Mutating a minibinder against an alphaproteobacterial transporter

The target is a transporter from Alphaproteobacteria, or possibly one domain of it. Its binding site consists mostly of β-strands. A 66-residue minibinder pairs its third strand with one of them and lays its second helix and the preceding loop across the neighbouring sheet.

Target sequence: MGSNRWSVAVQPGFLFNITPKWSVDLGGDVTIYGHNRHGLGGVEVEKDASYTALGWVNYNASDKTMFSAGATASWGGAETVGSIKGADVESTTVRAAWSQMLNPTTQFLMEVGHDVDAQNTFKRDTTLTLRLAKFF

Starting binder: EEVEFLDAAQVRKVLAENPMSPVLQHTAERAAEDPNVRLVPLVGLRIRRGNAEFFFFVQLFEERDQ

Modelled complex:
């Protein structure tokens, strides 16, 4: 019977409280992909490992209000179809966020992100994210 | 220092208890990105030392053909 592609992500994280108000989050995500033998015409499809690095500085204005600034960098994940290898994707995004607990189980998030390409080309994609999350 | 190995339920609890942590929320959002992907943490490790915490999470994803 056919095989599905699996992947495994290893996600180290480091949280450090500098003061009661200031903290730092550092993180990573390394994803390793298995083979997929269901490519077009029976051609094997492979994907290189994907990498993500995250870093954030957080200011806890109160127990319910936090402002953060950080960056996310991603690379790898090139796909190979048969003998033809696709290009690696390389992306760096800077971010700023406002996190607000509206009540003990409801969070509002506003985040602005801007893509920065360090290699000869500026990709200037700016995003605004608004999230309302409920926790139980 | 305190070292704690976490099963899948304990990992979910740590993620739910830390809604303000950007790094832990990345882990939680990774698990929620695709309804066809099954999240099965293999190993969780939590190390506490003073004002710092270290985490290692391992997540297994199964991508199904449609």

All structures and binding outcomes here are computed predictions rather than measurements. Each step mutates the current lead, the best binder so far.

Step 1. Pro19 to Tyr, Phe56 to Val and Leu60 to Tyr alter the binder's loop and pairing strand. Pro19 touches target Gln107 and Phe135, Phe56 rests on target Pro12, and Leu60 makes little contact. The variant is predicted to bind about as well as the start, which remains the lead. Tyr19 adds packing against target Gln107 and Tyr60 reaches target Trp6, but contacts lost elsewhere may offset these.

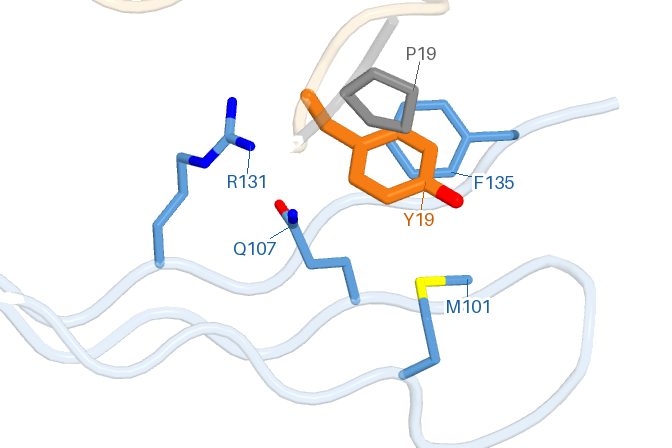
Pro19 to Tyr, with the old side chain gray, the new one orange, and target Met101, Gln107, Arg131 and Phe135 blue. Only one of the repeated predictions is pictured each time, with dashes for its possible hydrogen bonds; the discussion ignores those that don't recur across predictions.

Step 2. Asn18 to His and Pro19 to Ser in the loop accompany Phe54 to Leu in the strand. Asn18 has no steady partner, Pro19 meets target Gln107 and Phe135, and Phe54 lies against target Phe14. The predicted consequence is greatly strengthened binding, and all three carry forward. His18 now packs against target Leu15, while Ser19 and Leu54 keep their predecessors' partners. The added contact may help, but no single mutation can take the credit.

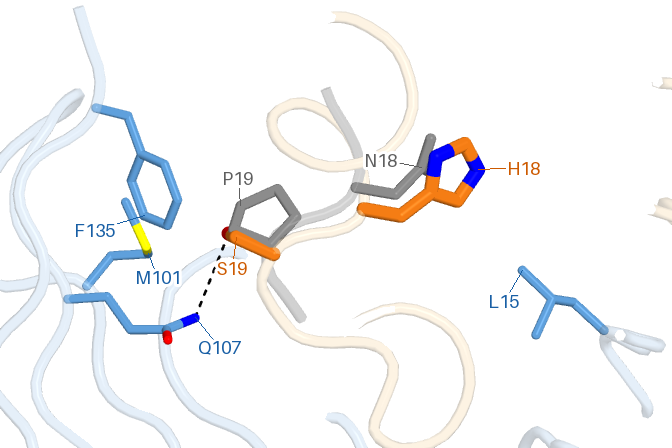
Pro19 to Ser and Asn18 to His, with target Leu15, Gln107 and Phe135.

Step 3. Ser19 to Pro, Met20 to His and Glu29 to Ala span the loop and helix. Ser19 contacts target Gln107 and Phe135, Met20 nestles among target Thr65, Met66 and Ser99, and Glu29 forms a salt bridge with target Arg131. If these go ahead, the current lead is expected to be much the better binder, so it stays. His20 keeps two of its partners, but Ala29 has none. Reduced packing and the missing charge pair could both contribute.

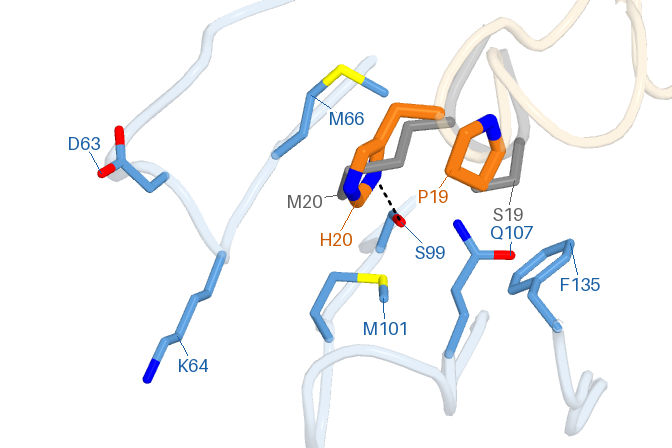
Met20 to His and Ser19 to Pro, with target Met66, Ser99, Gln107 and Phe135.

Step 4. The mutations are Ser21 to Asp, Gln25 to Ala and Phe61 to Met. Ser21, just before the helix, hydrogen-bonds to target Asp25, Gln25 grazes target Arg131, and Phe61 pairs its backbone with target Ser7. Relative to the current lead, the modelled association weakens sharply, and the set is dropped. Met61 keeps the pairing and reaches target Thr31, but Asp21 and Ala25 lack steady contacts. Repulsion between Asp21 and target Asp25 is a plausible cause.

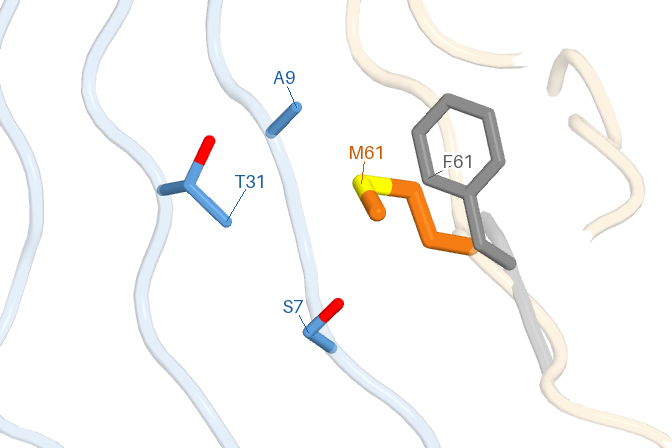
Phe61 to Met, with target Ser7, Ala9 and Thr31.

Step 5. Arg64 to Gln changes a residue at the strand's end that brushes target Ser3 and Asn4. In the prediction, the variant seems to bind about as strongly as the current lead, which is kept. Gln64 still skims target Asn4, suggesting that the positive charge contributes little.

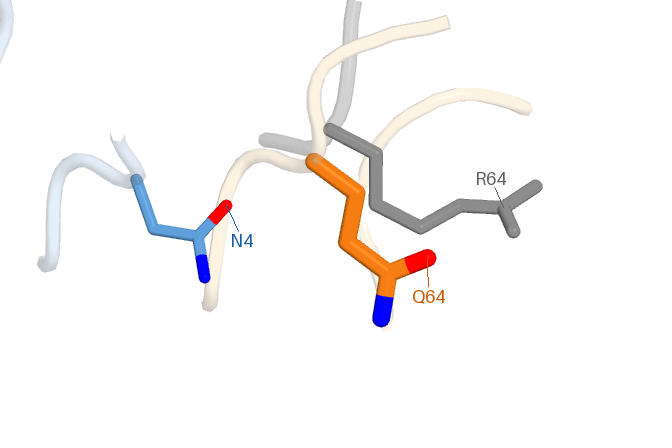
Arg64 to Gln, with target Asn4.

Step 6. Glu29 to Lys, Glu53 to Ala and Leu54 to Gln replace the respective partners of target Arg131, Leu15 and Phe14. As a result, much predicted affinity is lost, and the lead stands. Ala53 retains its backbone bond, but Lys29 puts a positive charge near target Arg131, and Gln54 sets a polar amide against target Phe14. Either mismatch could be costly.

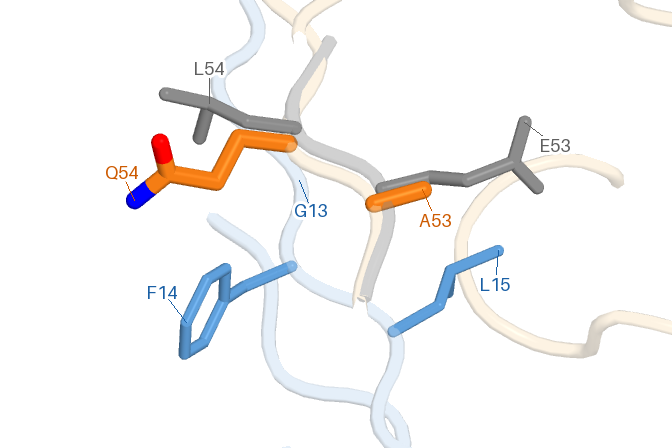
Glu53 to Ala and Leu54 to Gln, with target Gly13, Phe14 and Leu15.

Step 7. Gln66 to Val alters the binder's last residue, which lightly touches target Met1, Gly2 and Ser3. This variant is computed to be the weaker binder and is set aside. Val66 only grazes target Met1, and such faint contacts do not explain the loss.

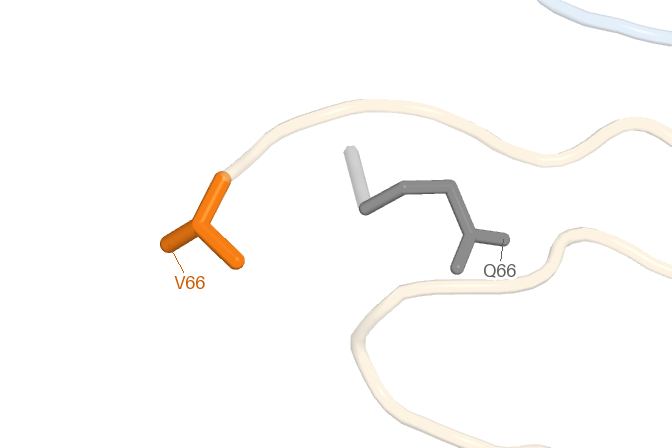
Gln66 to Val, with the old binder laid onto the new pose and no target residue near enough to draw.

Step 8. Val23 to Asn in the helix joins Phe55 to Tyr and Val58 to Leu in the strand. Val23 sits over target Asp25, Leu26 and Gly27, Phe55 leans on target Leu15, and Val58 is peripheral. The modelled consequence is much weaker binding, so none is kept. Asn23 and Tyr55 both hydrogen-bond to target Asp25, but lose their packing on target Leu26, Gly27 and Leu15. Polar groups must shed water to bind, so the new bonds may not repay the lost nonpolar contact.

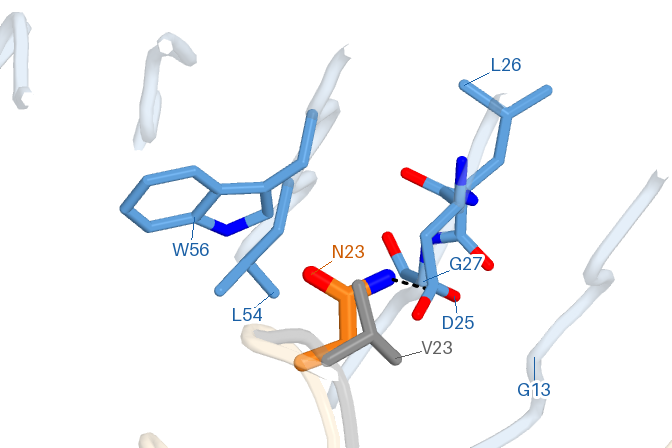
Val23 to Asn, with target Asp25, Leu26, Gly27 and Trp56.

Step 9. Glu62 to Gln neutralizes a strand residue in glancing contact with target Arg5 and Trp6. With this mutation, the current lead is expected to be matched, and it stays. Gln62 settles against target Trp6, apparently to little effect.

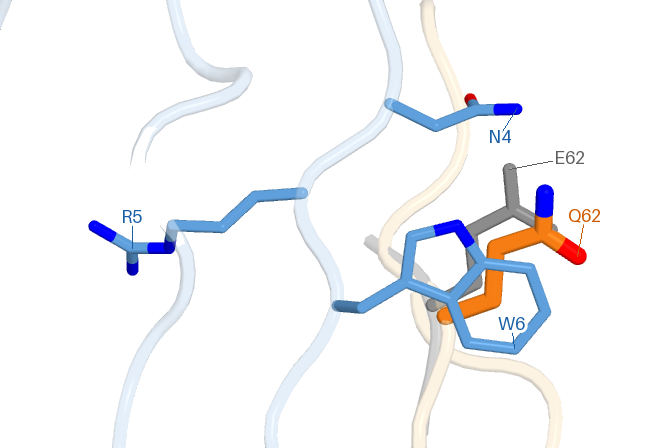
Glu62 to Gln, with target Asn4, Arg5 and Trp6.

Step 10. Ala16 to Asn changes a first-helix residue with no steady target contact. Relative to the current lead, the predicted association weakens, and alanine stays. Asn16 brushes target Phe135, while binder His26 loses its hydrogen bond to target Asp29. Asparagine suits helices less well than alanine, so the effect may be indirect.

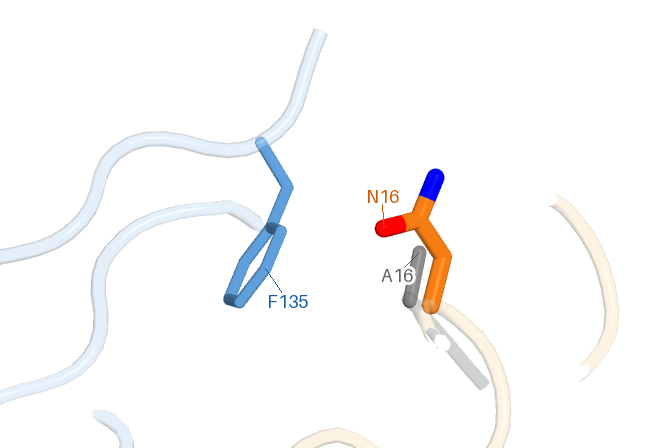
Ala16 to Asn, with target Phe135.

Step 11. Gln25 to Tyr and Thr27 to Ala in the second helix come with Gln66 to Arg. Thr27 rests on target Gln11, while both glutamines only skim the target. The modelled variant appears to bind far less strongly and is discarded. Tyr25 packs against target Arg131, but Ala27 scarcely reaches target Gln11 and Arg66 has no steady partner. Binder Met20, Pro22 and Val23 also lose contacts, suggesting a less well seated helix.

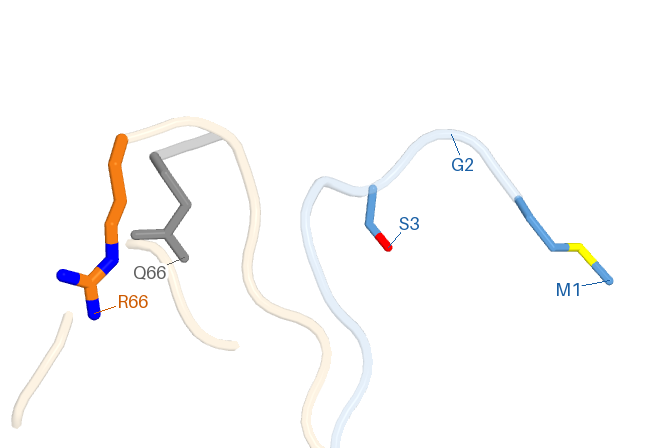
Gln66 to Arg, with target Met1, Gly2 and Ser3.

Step 12. Phe56 to Ile replaces the strand's ring against target Pro12. Predicted affinity is essentially neither gained nor lost, leaving the lead unchanged. Ile56 only brushes target Val10, Gln11 and Pro12. As with valine in step 1, the ring appears dispensable.

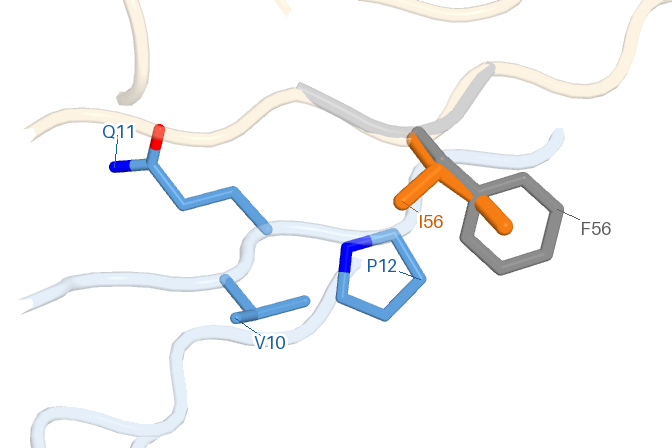
Phe56 to Ile, with target Val10, Gln11 and Pro12.

Step 13. Pro22 to Thr changes the second helix's first residue, which lies against target Trp56 and Met66. The variant is predicted to be much the weaker binder, so proline stays. Thr22 keeps only target Trp56, and binder Ser19 and Met20 lose contacts too. Proline's rigid ring probably helps position the preceding loop.

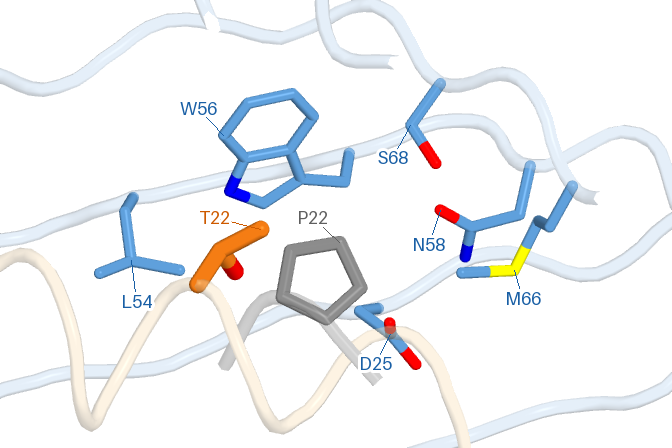
Pro22 to Thr, with target Asp25, Trp56, Asn58 and Met66.

Step 14. Met20 to His now comes alone, replacing the loop side chain among target Thr65, Met66 and Ser99. The computed consequence is weakened binding, and methionine is retained. His20 touches only target Met66, and binder Ser19 loses its bond to target Gln107. A flexible nonpolar chain seems to fit here better than a ring, which may explain part of step 3.

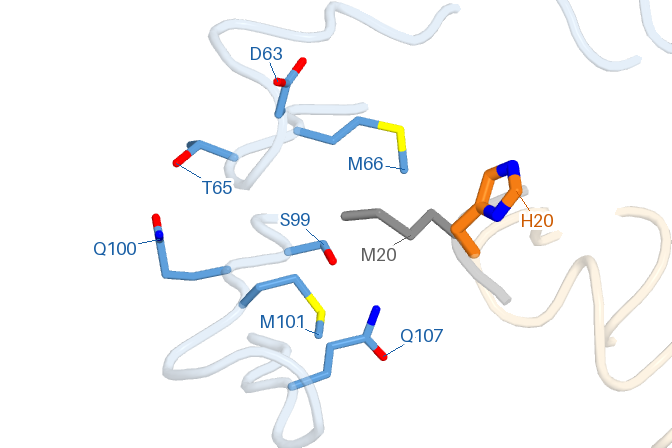
Met20 to His, with target Thr65, Met66, Ser99 and Gln107.

Step 15. Pro41 to Gly falls in the binder's second strand, at a position without steady target contact. With this mutation, the current lead is expected to be outperformed, and the variant replaces it. Gly41 has no partner either, but binder Gln59, Glu63 and Asp65 gain packing on target Gln11, Arg5 and Gly2, respectively. Removing proline's backbone constraint may let the sheet settle closer.

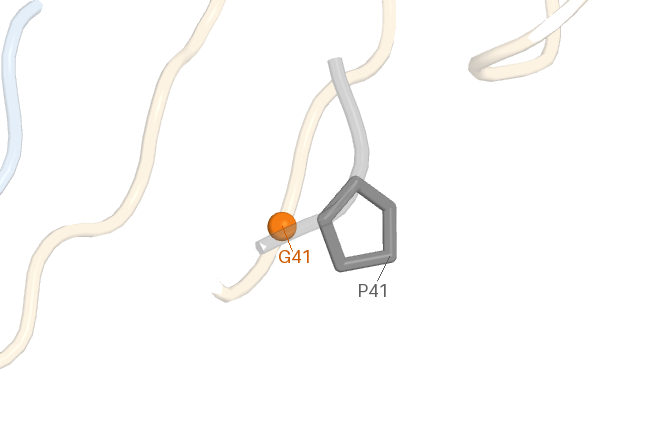
Pro41 to Gly, with no target residue near enough to draw.

Step 16. The mutations are Ser19 to Met, Met20 to Tyr and His26 to Trp. Ser19 and His26 hydrogen-bond to target Gln107 and Asp29, respectively, and Met20 contacts target Met66 and Ser99. Relative to the current lead, the modelled association weakens, and the set is dropped. Trp26 spreads over target Asp29, Thr52 and Leu54, but both hydrogen bonds vanish and Tyr20 keeps only target Met66. Added bulk apparently does not compensate.

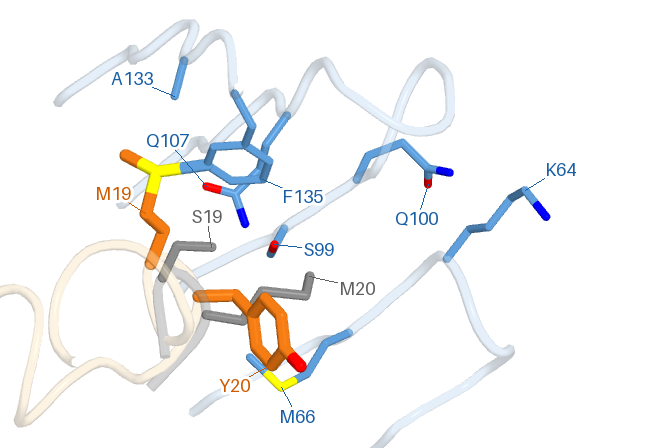
Met20 to Tyr and Ser19 to Met, with target Met66, Ser99, Gln107 and Phe135.

Step 17. Pro22 to Asp accompanies Phe57 to Met and Val58 to Ile. Pro22 rests on target Trp56, Phe57 pairs its backbone with target Gln11, and Val58 makes little contact. By prediction, the variant seems to bind far less strongly, so the lead holds. Met57 keeps the pairing, but the pose shifts, and Asp22 forms a salt bridge with target Arg95 near the like-charged target Glu111. Binder Ser19 and Met20 lose their former packing, which likely outweighs that bridge.

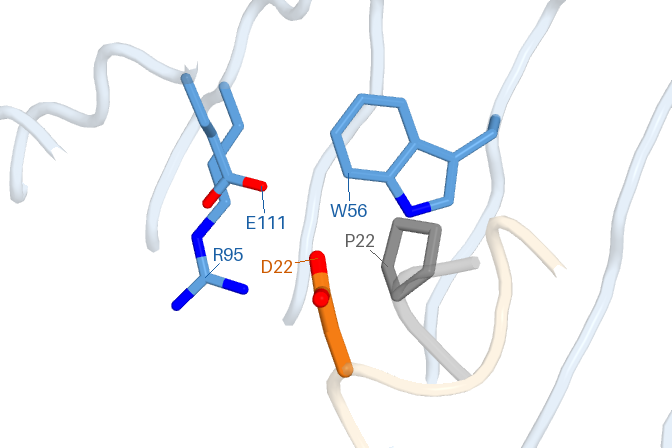
Pro22 to Asp, with target Trp56, Arg95 and Glu111 and the old binder laid onto the new pose.

Step 18. Pro22 to Asp is now combined with Glu29 to Gly and Asp65 to Asn, replacing partners of target Trp56, Arg131 and Gly2. As a result, much computed affinity is lost, and none carries forward. The binder shifts again, placing Asp22 by target Arg95 and Glu111 and Asn65 against target Arg37 and His38, while Gly29 has no partner. Asp22 is common to both shifts and is a likely cause, though it is never tested alone.

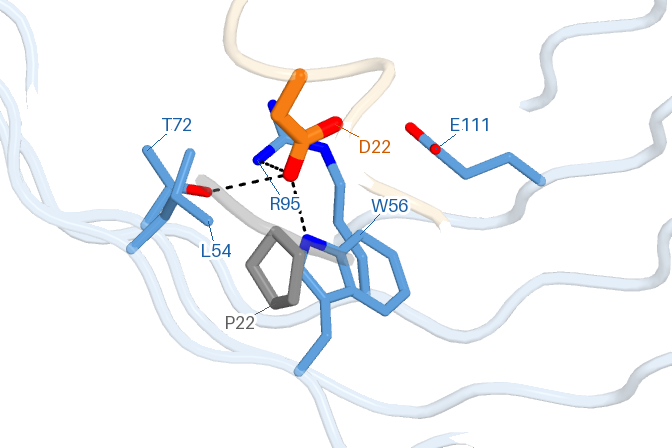
Pro22 to Asp, with target Trp56, Thr72, Arg95 and Glu111 and the old binder overlaid on the new pose.

Step 19. Glu53 to Trp enlarges a strand residue whose backbone pairs with target Leu15. The variant is predicted to be neither clearly stronger nor weaker, and the lead is kept. Trp53 preserves the pairing and covers target Leu15, but binder Leu24 loses that same partner, so the exchange may be even.

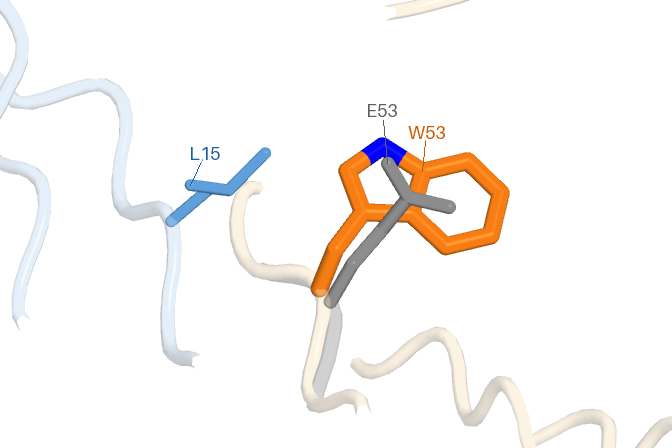
Glu53 to Trp, with target Leu15.

The best design is the lead from step 15, carrying Asn18 to His, Pro19 to Ser, Pro41 to Gly and Phe54 to Leu. Its interface is modelled with confidence, and it is predicted to bind far better than the start.

Final binder: EEVEFLDAAQVRKVLAEHSMSPVLQHTAERAAEDPNVRLVGLVGLRIRRGNAELFFFVQLFEERDQ

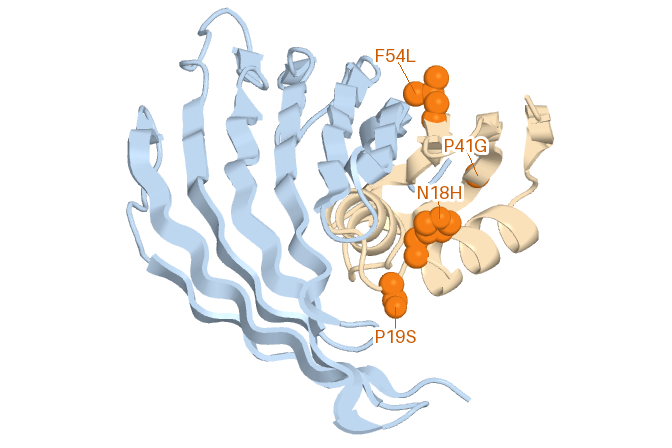
The final complex, with the target pale blue, the binder pale orange and side chains that differ from the start as orange spheres.

Against this target, the predictions favor a binder strand whose backbone at positions 53, 55, 57, 59, 61 and 63 pairs with the target from Leu15 to Arg5. Side chains at binder 53, 56, 62 and 64 tolerate the replacements tried. Glycine is preferred to proline at 41, and His18, Ser19 and Leu54 are favored as a group.

In the binder's loop and helix, single mutations support flexible, nonpolar Met20 against target Met66 and rigid Pro22 against target Trp56. Combined mutations suggest, less firmly, a small neutral hydrogen-bond donor at 21, a compact nonpolar residue at 23, histidine at 26, threonine at 27, and an acid at 29 facing target Arg131. The predictions disfavor rings at 20, aspartate at 21 or 22, threonine at 22, lysine at 29, asparagine at 16 and valine at 66, along with new contacts that come at the expense of the loop's packing.